The target is the flagellar protein FlgN from Cellvibrio.

Target sequence: MTGSGHISRAQQLVQVAARDIEQDCTDYQCLQGLMQSLYEQLLLRNCEQIELLNQQILVLIDFISTRATRRRKILAAFAIPAAAGNQGIINLLCTLPDSAQLLARWSQLEGFVSETKALNERNGKLLAMHNEIIQQILGGQQAEQVYSPQYY

Starting nanobody, numbered sequentially rather than by an antibody scheme: QVQLVESGGGVVQPGRSLRLSCAASGSVSSILIMGWYRQAPGKQRELVASIIIYYGFPNYADSVKGRFTISRDNSKNTMYLQMNSLKPEDTAVYYCYALRKYSPYTSNPKGNQYWGQGTQVTVSS

Folding the sequences together gives this model.
Amino acid sequence: MTGSGHISRAQQLVQVAARDIEQDCTDYQCLQGLMQSLYEQLLLRNCEQIELLNQQILVLIDFISTRATRRRKILAAFAIPAAAGNQGIINLLCTLPDSAQLLARWSQLEGFVSETKALNERNGKLLAMHNEIIQQILGGQQAEQVYSPQYY
Amino acid sequence: QVQLVESGGGVVQPGRSLRLSCAASGSVSSILIMGWYRQAPGKQRELVASIIIYYGFPNYADSVKGRFTISRDNSKNTMYLQMNSLKPEDTAVYYCYALRKYSPYTSNPKGNQYWGQGTQVTVSS
Repeated sequence: MTGSGHISRAQQLVQVAARDIEQDCTDYQCLQGLMQSLYEQLLLRNCEQIELLNQQILVLIDFISTRATRRRKILAAFAIPAAAGNQGIINLLCTLPDSAQLLARWSQLEGFVSETKALNERNGKLLAMHNEIIQQILGGQQAEQVYSPQYY
Repeated sequence: QVQLVESGGGVVQPGRSLRLSCAASGSVSSILIMGWYRQAPGKQRELVASIIIYYGFPNYADSVKGRFTISRDNSKNTMYLQMNSLKPEDTAVYYCYALRKYSPYTSNPKGNQYWGQGTQVTVSS
């Protein structure tokens, strides 16, 4: 039975985008915590714990990537070109009655993403330093392939 | 703030089972991840099992897969670790862990991690 809350397809797509932004904010906060834990295990060189944390990190990245793909499709449905980048979602949110709240939440997400990127880069630099030391001691070059700092 | 209280530790023979509980209180609606760490004498604290609250997906260290199960009681803010087929190498202090949403004025994610005081598990004949 349909009720008084029946909404258009355009409104349904925007509601999905808003829920996705909220879930991304949560997932990036989880990811930050996991990346800090990963940093601690990298300092300890505990390979089993590093691998365990990476498994959980990859699960979150997969969900985030799925929502990013969905966001691009939603923007395309509103004729917003991929070349618009982050400005594309801002332009979409600006057209909505609750735009101030939605834009504030998007701005929070941008902050979380930037912080997560910095944590990932720190972890990657630490891994590279360890590989250089390993290469100096062992003379092997394959050690650089053991861990990827490119999880985003 | 979040407070975590563990219970259920004890001394058991190899092959037996124990069930650990972790009761969470305070700002529990903000908890994103819960889990169990353990620390044996002279060893580093290690993650045993964790669960991302929203997705309900558990993650386990290889050494405990198939023997340990992490779970939550719906609406009770209590996490459990069912430990079956216990081995002497499982002897450790077990700590409950939680990650909560951080304050909007902090950039340090470590500040949102909470730990219980630990419960001793001893597996010996």

All structures and binding outcomes here are computational estimates, and none has been measured.

Problem: What happens with arginine in place of the binder's Asn59 in CDR2 and histidine in place of its Leu99 in CDR3?

Solution: Predicted affinity decreases sharply. Asn59 lies against target Leu52 and hydrogen-bonds to its backbone, while Leu99 covers target Gly33. The candidate has no reliable placement on the target. Larger polar side chains may fit these close contacts poorly, though either substitution could be responsible. The starting design remains the running best.

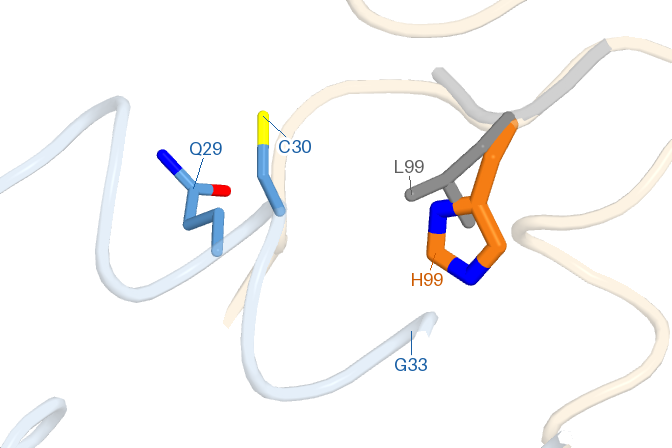
Histidine in place of Leu99, with the old side chain gray, the new one orange and target Gln29, Cys30 and Gly33 blue. Here and below, any dashes link polar atoms that lie close in one sampled model; the description keeps to bonds found in a majority of the models.

Problem: How does the binder fare with isoleucine in place of Lys101 in CDR3?

Solution: The substitution is computed to be strongly unfavorable. Lys101 only grazes target Thr26 and Gln29, yet with isoleucine no dependable complex emerges. These polar neighbors may prefer a polar partner, but such light contact does not explain the size of the loss.

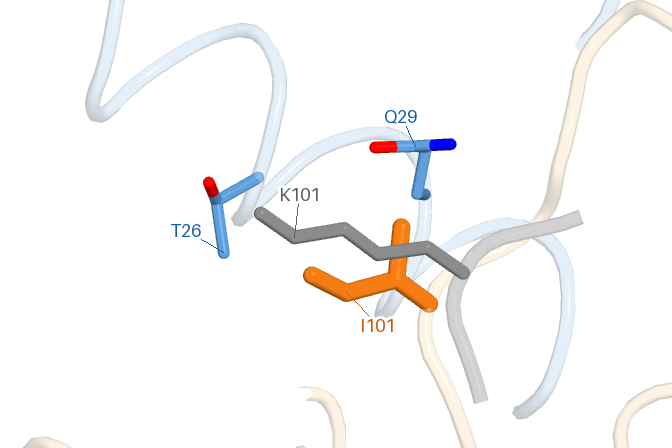
Isoleucine in place of Lys101, beside target Thr26 and Gln29.

Problem: What follows from serine in place of both Tyr54 and Tyr55 in CDR2?

Solution: Predicted affinity decreases greatly. Tyr54 rests on target Gln23, while Tyr55 hydrogen-bonds to target Asp27 and Arg67 and packs against Asp27, Leu60 and Phe63. The candidate cannot be placed with confidence. Serine keeps a hydroxyl but probably lacks the reach and surface of the rings, whose separate contributions remain unresolved here.

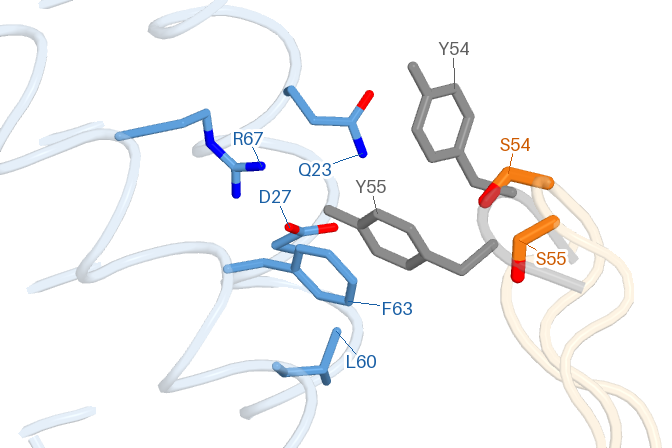
Serine in place of Tyr54 and Tyr55, with target Gln23, Asp27, Leu60, Phe63 and Arg67.

Problem: A candidate has valine in place of Ser50 in CDR2 and tyrosine in place of Ser107 in CDR3. How does it compare?

Solution: The pair is computed to be highly unfavorable. Ser50 hydrogen-bonds to target Gln56, and Ser107 just brushes target Glu115. Valine branches close to the backbone and tyrosine adds considerable bulk, but with no trustworthy model of the new complex, the cause stays open.

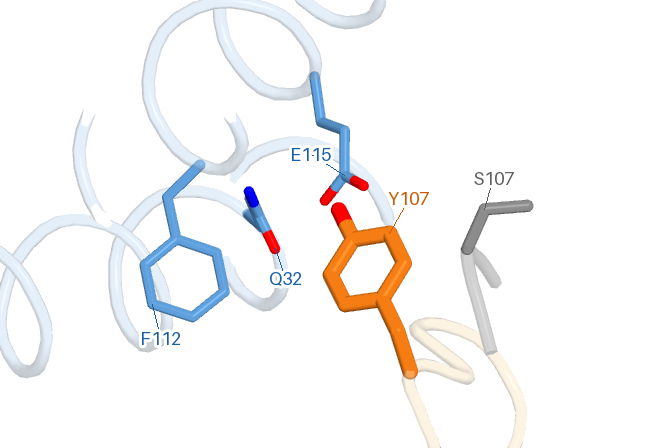
Tyrosine in place of Ser107, with target Gln32, Phe112 and Glu115.

Problem: What does arginine in place of Lys101 do in CDR3?

Solution: Predicted affinity increases, and this candidate becomes the running best. Where lysine made only glancing contact, Arg101 hydrogen-bonds to target Thr26. Its broad guanidinium group offers several hydrogen-bond donors, a benefit that seems to outweigh the nearby positive charge of target Arg105.

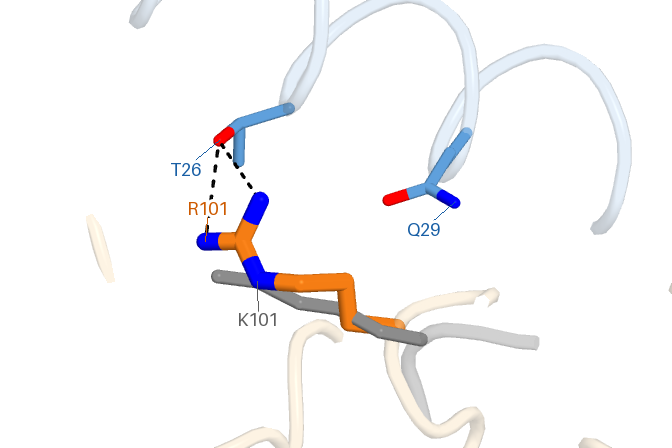
Arginine in place of Lys101, beside target Thr26 and Gln29.

Problem: What is the effect of serine in place of Tyr102 and histidine in place of Gln113, both in CDR3?

Solution: The pair is computed to be favorable and joins Arg101 in the running best. Ser102 gives up tyrosine's packing against target Gln29 and Phe112, but keeps the backbone hydrogen bond to Gln29 and adds another through its hydroxyl. His113 settles on target Gly33, where glutamine only skimmed Gly33 and Gln36.

Elsewhere in the binder, Arg101 gains a hydrogen bond to target Gln29, Pro109 meets target Gln36, and Lys110 forms a salt bridge with target Glu40. The loop appears to fit the helix better, though neither substitution can be credited alone.

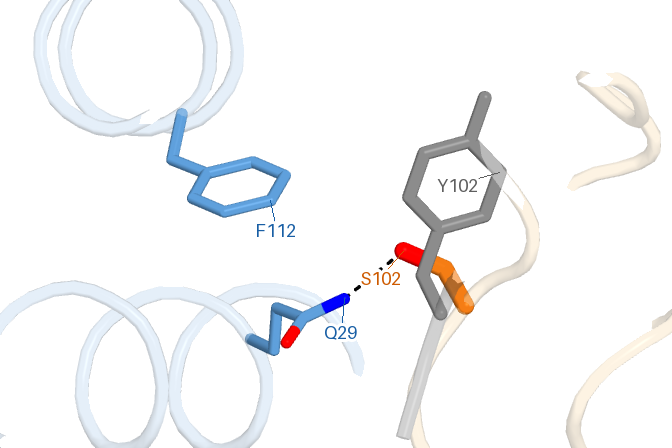
Serine in place of Tyr102, with target Gln29 and Phe112.

Problem: How does the binder respond to glycine in place of Ser102?

Solution: Predicted affinity decreases steeply. Both of serine's hydrogen bonds to target Gln29 disappear, and Gly102 finds no lasting contact. The binder shifts position, and its Pro109 leaves target Gln36. Glycine's extra flexibility may unsettle the shape of CDR3.

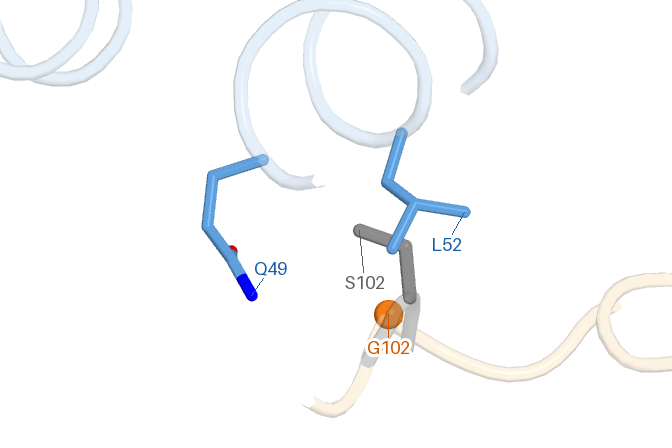
Glycine in place of Ser102, with the old binder overlaid on the new pose near target Gln49 and Leu52.

Problem: Suppose CDR3 takes glycine in place of Tyr105 and valine in place of Gly111. What results?

Solution: Predicted affinity increases, so both substitutions enter the running best. Binder position 105 has no persistent target contact before or after. Val111, however, packs against target Gln29 and Gln32, where glycine held no contact. His113 gains a hydrogen bond to target Gln36, while Arg101 loses its bond to target Thr26 and Lys110 its salt bridge to target Glu40. Valine plausibly fills space beside the glutamines, but an effect of Gly105 on loop shape cannot be excluded.

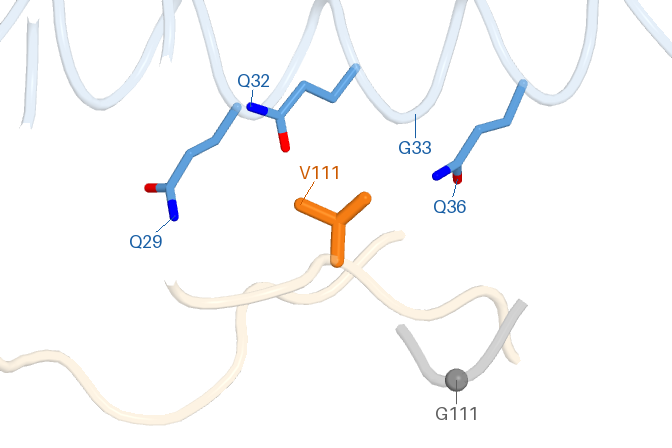
Valine in place of Gly111, with target Gln29, Gln32, Gly33 and Gln36.

Problem: What comes of tyrosine in place of Ser102 with threonine in place of Pro109 in CDR3?

Solution: This combination is computed to be unfavorable. In the running best, Ser102 no longer holds a steady contact, and Pro109 lies against target Phe112. Tyr102 now packs against target Gln29 and Phe112, while Thr109 is disengaged. Arg101 regains its bond to target Thr26, but Val111 loses target Gln29 and Gln32, and His113 its bond to target Gln36. The new contacts apparently fail to repay those lost along the loop.

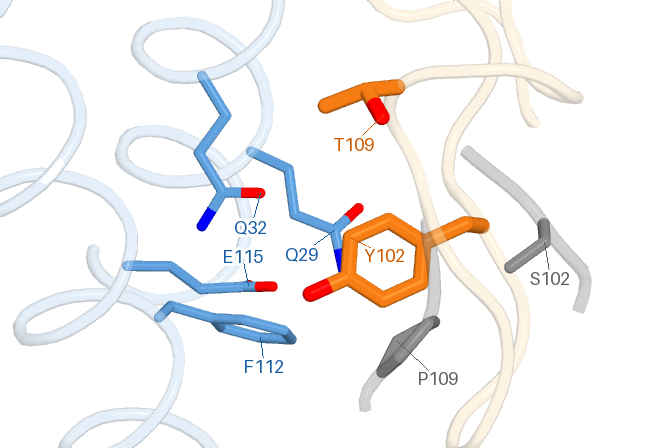
Tyrosine in place of Ser102 and threonine in place of Pro109, with target Gln29, Gln32, Phe112 and Glu115.

Problem: How do tyrosine in place of Ser50 and methionine in place of Tyr55 fare in CDR2?

Solution: Predicted affinity decreases by a wide margin. The original residues supply hydrogen bonds to target Gln56, Asp27 and Arg67, and the candidate has no well-defined binding position. Methionine cannot reproduce the hydroxyl or flat ring of Tyr55, a plausible cause, although Tyr50 may also contribute.

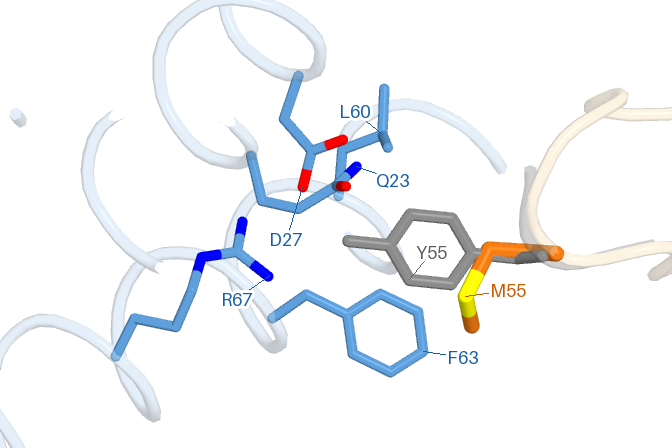
Methionine in place of Tyr55, with target Gln23, Asp27, Leu60, Phe63 and Arg67.

Problem: What about aspartate in place of Phe57 in CDR2, with tyrosine in place of Gly105 in CDR3?

Solution: Together they are computed to be very unfavorable. Asp57 still touches target Phe63, and binder position 105 still lacks a stable contact. The binder shifts, with Ile52 leaving target Gln56 and Leu99 reaching target Cys30. A carboxylate is probably a poorer partner for an aromatic ring than phenylalanine is, but restoring Tyr105 could also matter.

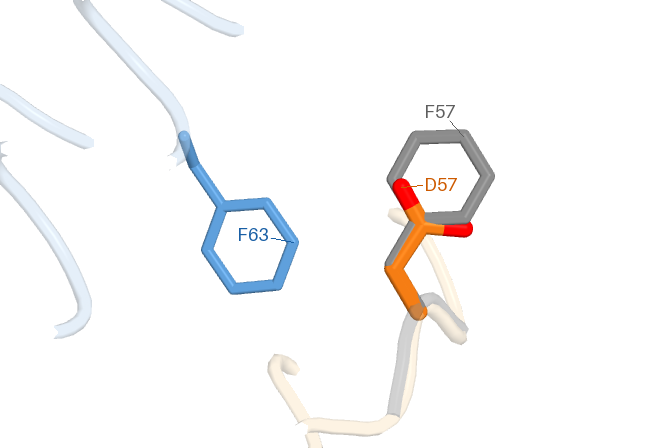
Aspartate in place of Phe57, beside target Phe63.

Problem: How does a candidate perform with tyrosine in place of Leu32 in CDR1 and arginine in place of Ile51 in CDR2?

Solution: There is a large decrease in predicted affinity. Leu32 fits against target Gln29 and Cys30, whereas Ile51 hardly reaches target Gln56. No convincing complex is found for the candidate. Tyrosine might crowd the helix, or arginine might disturb the nanobody's own packing.

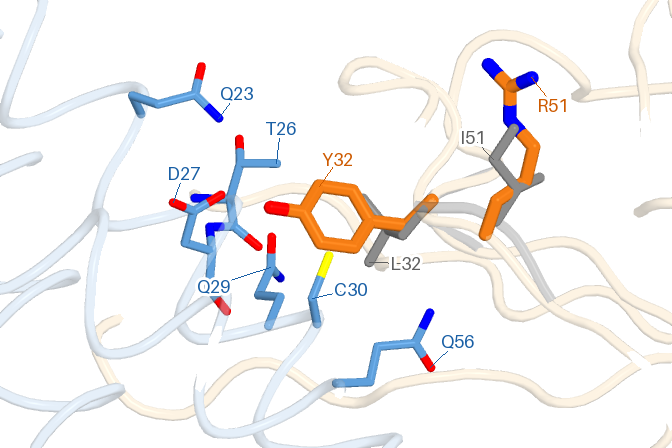
Tyrosine in place of Leu32 and arginine in place of Ile51, with target residues including Gln29, Cys30 and Gln56.

Problem: What if CDR3 carries threonine in place of Arg101 and glutamine in place of Val111?

Solution: Predicted affinity is about the same, and the running best stands. Thr101 packs against target Gln29 as arginine does, but Gln111 loses valine's contacts with target Gln29 and Gln32. Ile52 also parts from target Gln56, and His113 loses its bond to target Gln36. In exchange, Leu99 meets target Cys30, Lys110 meets target Gln36, and the Ser102 backbone bonds to target Gln29. Gains and losses seem to cancel.

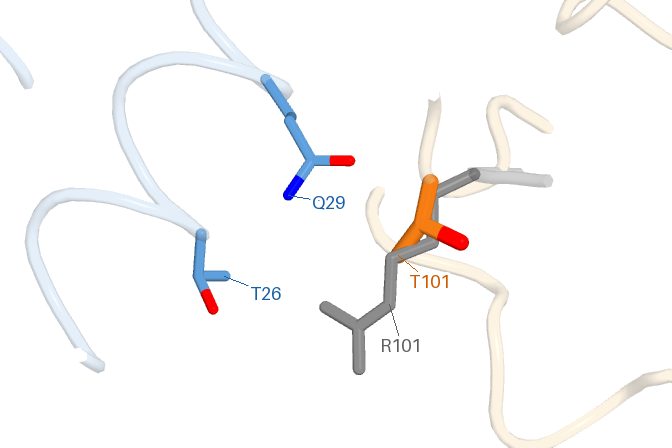
Threonine in place of Arg101, beside target Thr26 and Gln29.

Problem: What is the result of leucine in place of Tyr54 in CDR2?

Solution: The substitution is computed to be roughly neutral and is not kept. Tyrosine's packing against target Gln23 gives way to faint contact with target Gln23, Thr26 and Asp27. This ring appears dispensable, which suggests that the earlier double serine candidate suffers more from losing Tyr55.

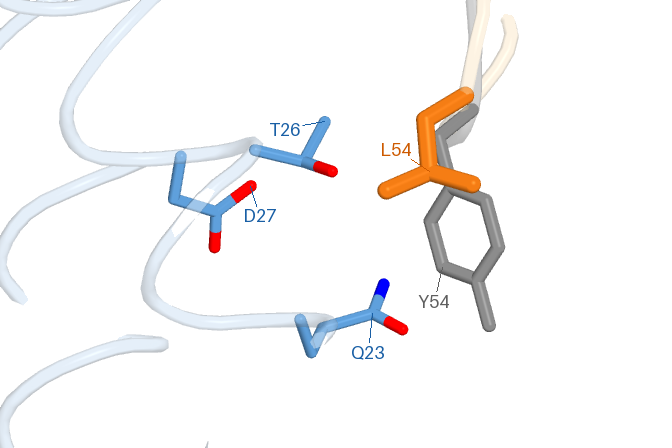
Leucine in place of Tyr54, with target Gln23, Thr26 and Asp27.

Problem: Where do aspartate in place of Leu32 in CDR1 and asparagine in place of Tyr97 in CDR3 lead?

Solution: Predicted affinity decreases drastically. Leu32 covers target Gln29 and Cys30, while Tyr97 only skirts target Ser37. The candidate's placement is too uncertain to assign contacts. Burying a charge against the cysteine would probably be costly, and removing the tyrosine could weaken the base of CDR3.

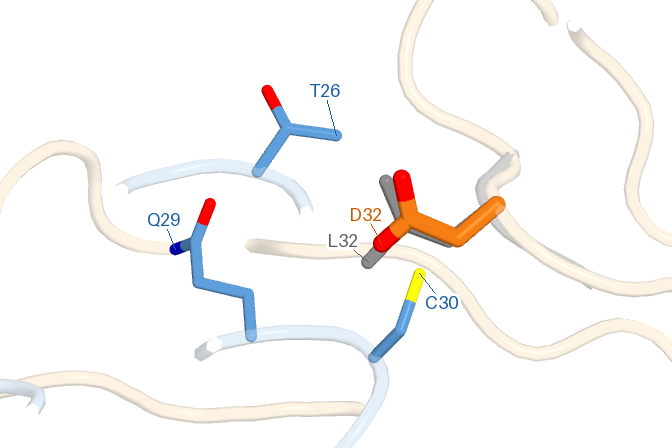
Aspartate in place of Leu32, with target Thr26, Gln29 and Cys30.

Problem: How does serine in place of Thr106 in CDR3 compare?

Solution: Predicted affinity is essentially unchanged, so the running best keeps threonine. Thr106 has no regular target contact, whereas Ser106 makes a backbone hydrogen bond to target Gln108. Such a bond may add little if it merely replaces one to water.

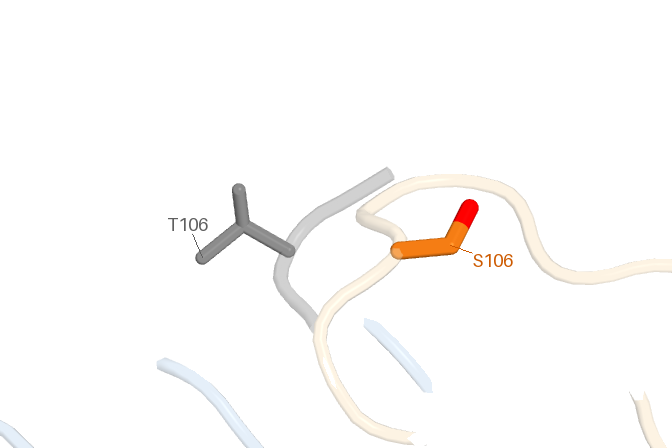
Serine in place of Thr106, with no target residue near enough to be drawn.

Problem: What happens with phenylalanine in place of Ser50 in CDR2?

Solution: The change is computed to be about neutral and is not carried forward. Serine's hydrogen bond to target Gln56 is traded for ring packing against target Leu34, Leu52 and Gln56. Binder Asn59 leaves target Leu52 and hydrogen-bonds to target Gln56 instead. The site evidently has room, so neither bulk nor the lost serine bond alone seems to explain the earlier candidates carrying Val50 or Tyr50.

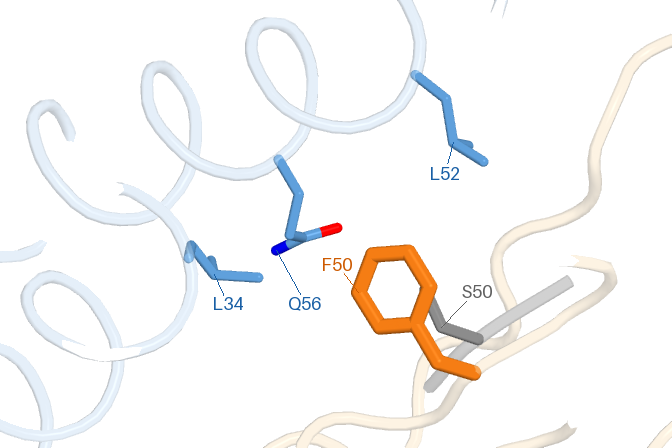
Phenylalanine in place of Ser50, with target Leu34, Leu52 and Gln56.

Problem: What does lysine in place of Asn108 do in CDR3?

Solution: It is computed to be strongly unfavorable. Asn108 hydrogen-bonds to target Glu115, but lysine scarcely touches that residue despite their opposite charges. Binder His113 also loses its bond to target Gln36. The short amide probably supplies a geometry that the longer, flexible side chain cannot match.

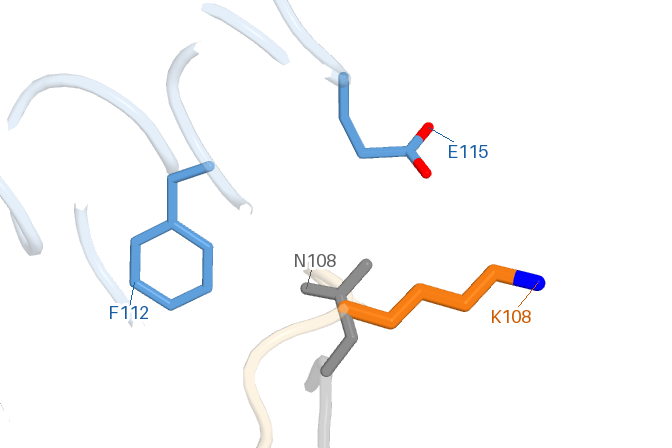
Lysine in place of Asn108, with target Phe112 and Glu115.

The overall best design carries Arg101, Ser102, Gly105, Val111 and His113, all in CDR3. Its predicted affinity is far above that of the starting design, and its interface is modelled with confidence.

Final sequence: QVQLVESGGGVVQPGRSLRLSCAASGSVSSILIMGWYRQAPGKQRELVASIIIYYGFPNYADSVKGRFTISRDNSKNTMYLQMNSLKPEDTAVYYCYALRRSSPGTSNPKVNHYWGQGTQVTVSS

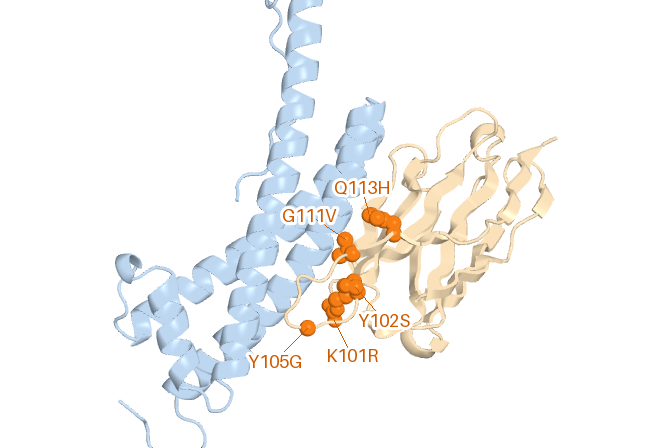
The whole final complex, with the target pale blue, the binder pale orange and the side chains that differ from the start as orange spheres.

Against FlgN, the predictions favor keeping the hydrophobic contacts of CDR1 and CDR2. Binder Leu32 and Ile33 cover the patch around target Cys30, Ile52 meets target Gln56 and Leu60, and Phe57 meets target Phe63. Tyr55 appears especially well suited, combining ring packing with hydrogen bonds to target Asp27 and Arg67. Binder Asn59 and the untested framework residues Gln44, Glu46 and Leu47 extend the interface over target Leu44, Gln49 and Leu52. There is latitude at binder position 50 for serine or phenylalanine, and at 54 for tyrosine or leucine.

In CDR3, the predictions favor a close fit along the target helix from Gln29 to Gln36. That means a polar residue at binder position 101, with arginine preferred to lysine, together with Ser102 and His113, and Gly105 and Val111, whose gains come as pairs. They also favor retaining Pro109 against target Phe112 and the short amide of Asn108 beside target Glu115.

The clearest binder substitutions to avoid are isoleucine at 101, glycine at 102 and lysine at 108. Replacing Tyr55 or introducing charge at binder positions 32, 51, 57 or 59 is also computed to be unfavorable, though that evidence comes only from paired substitutions.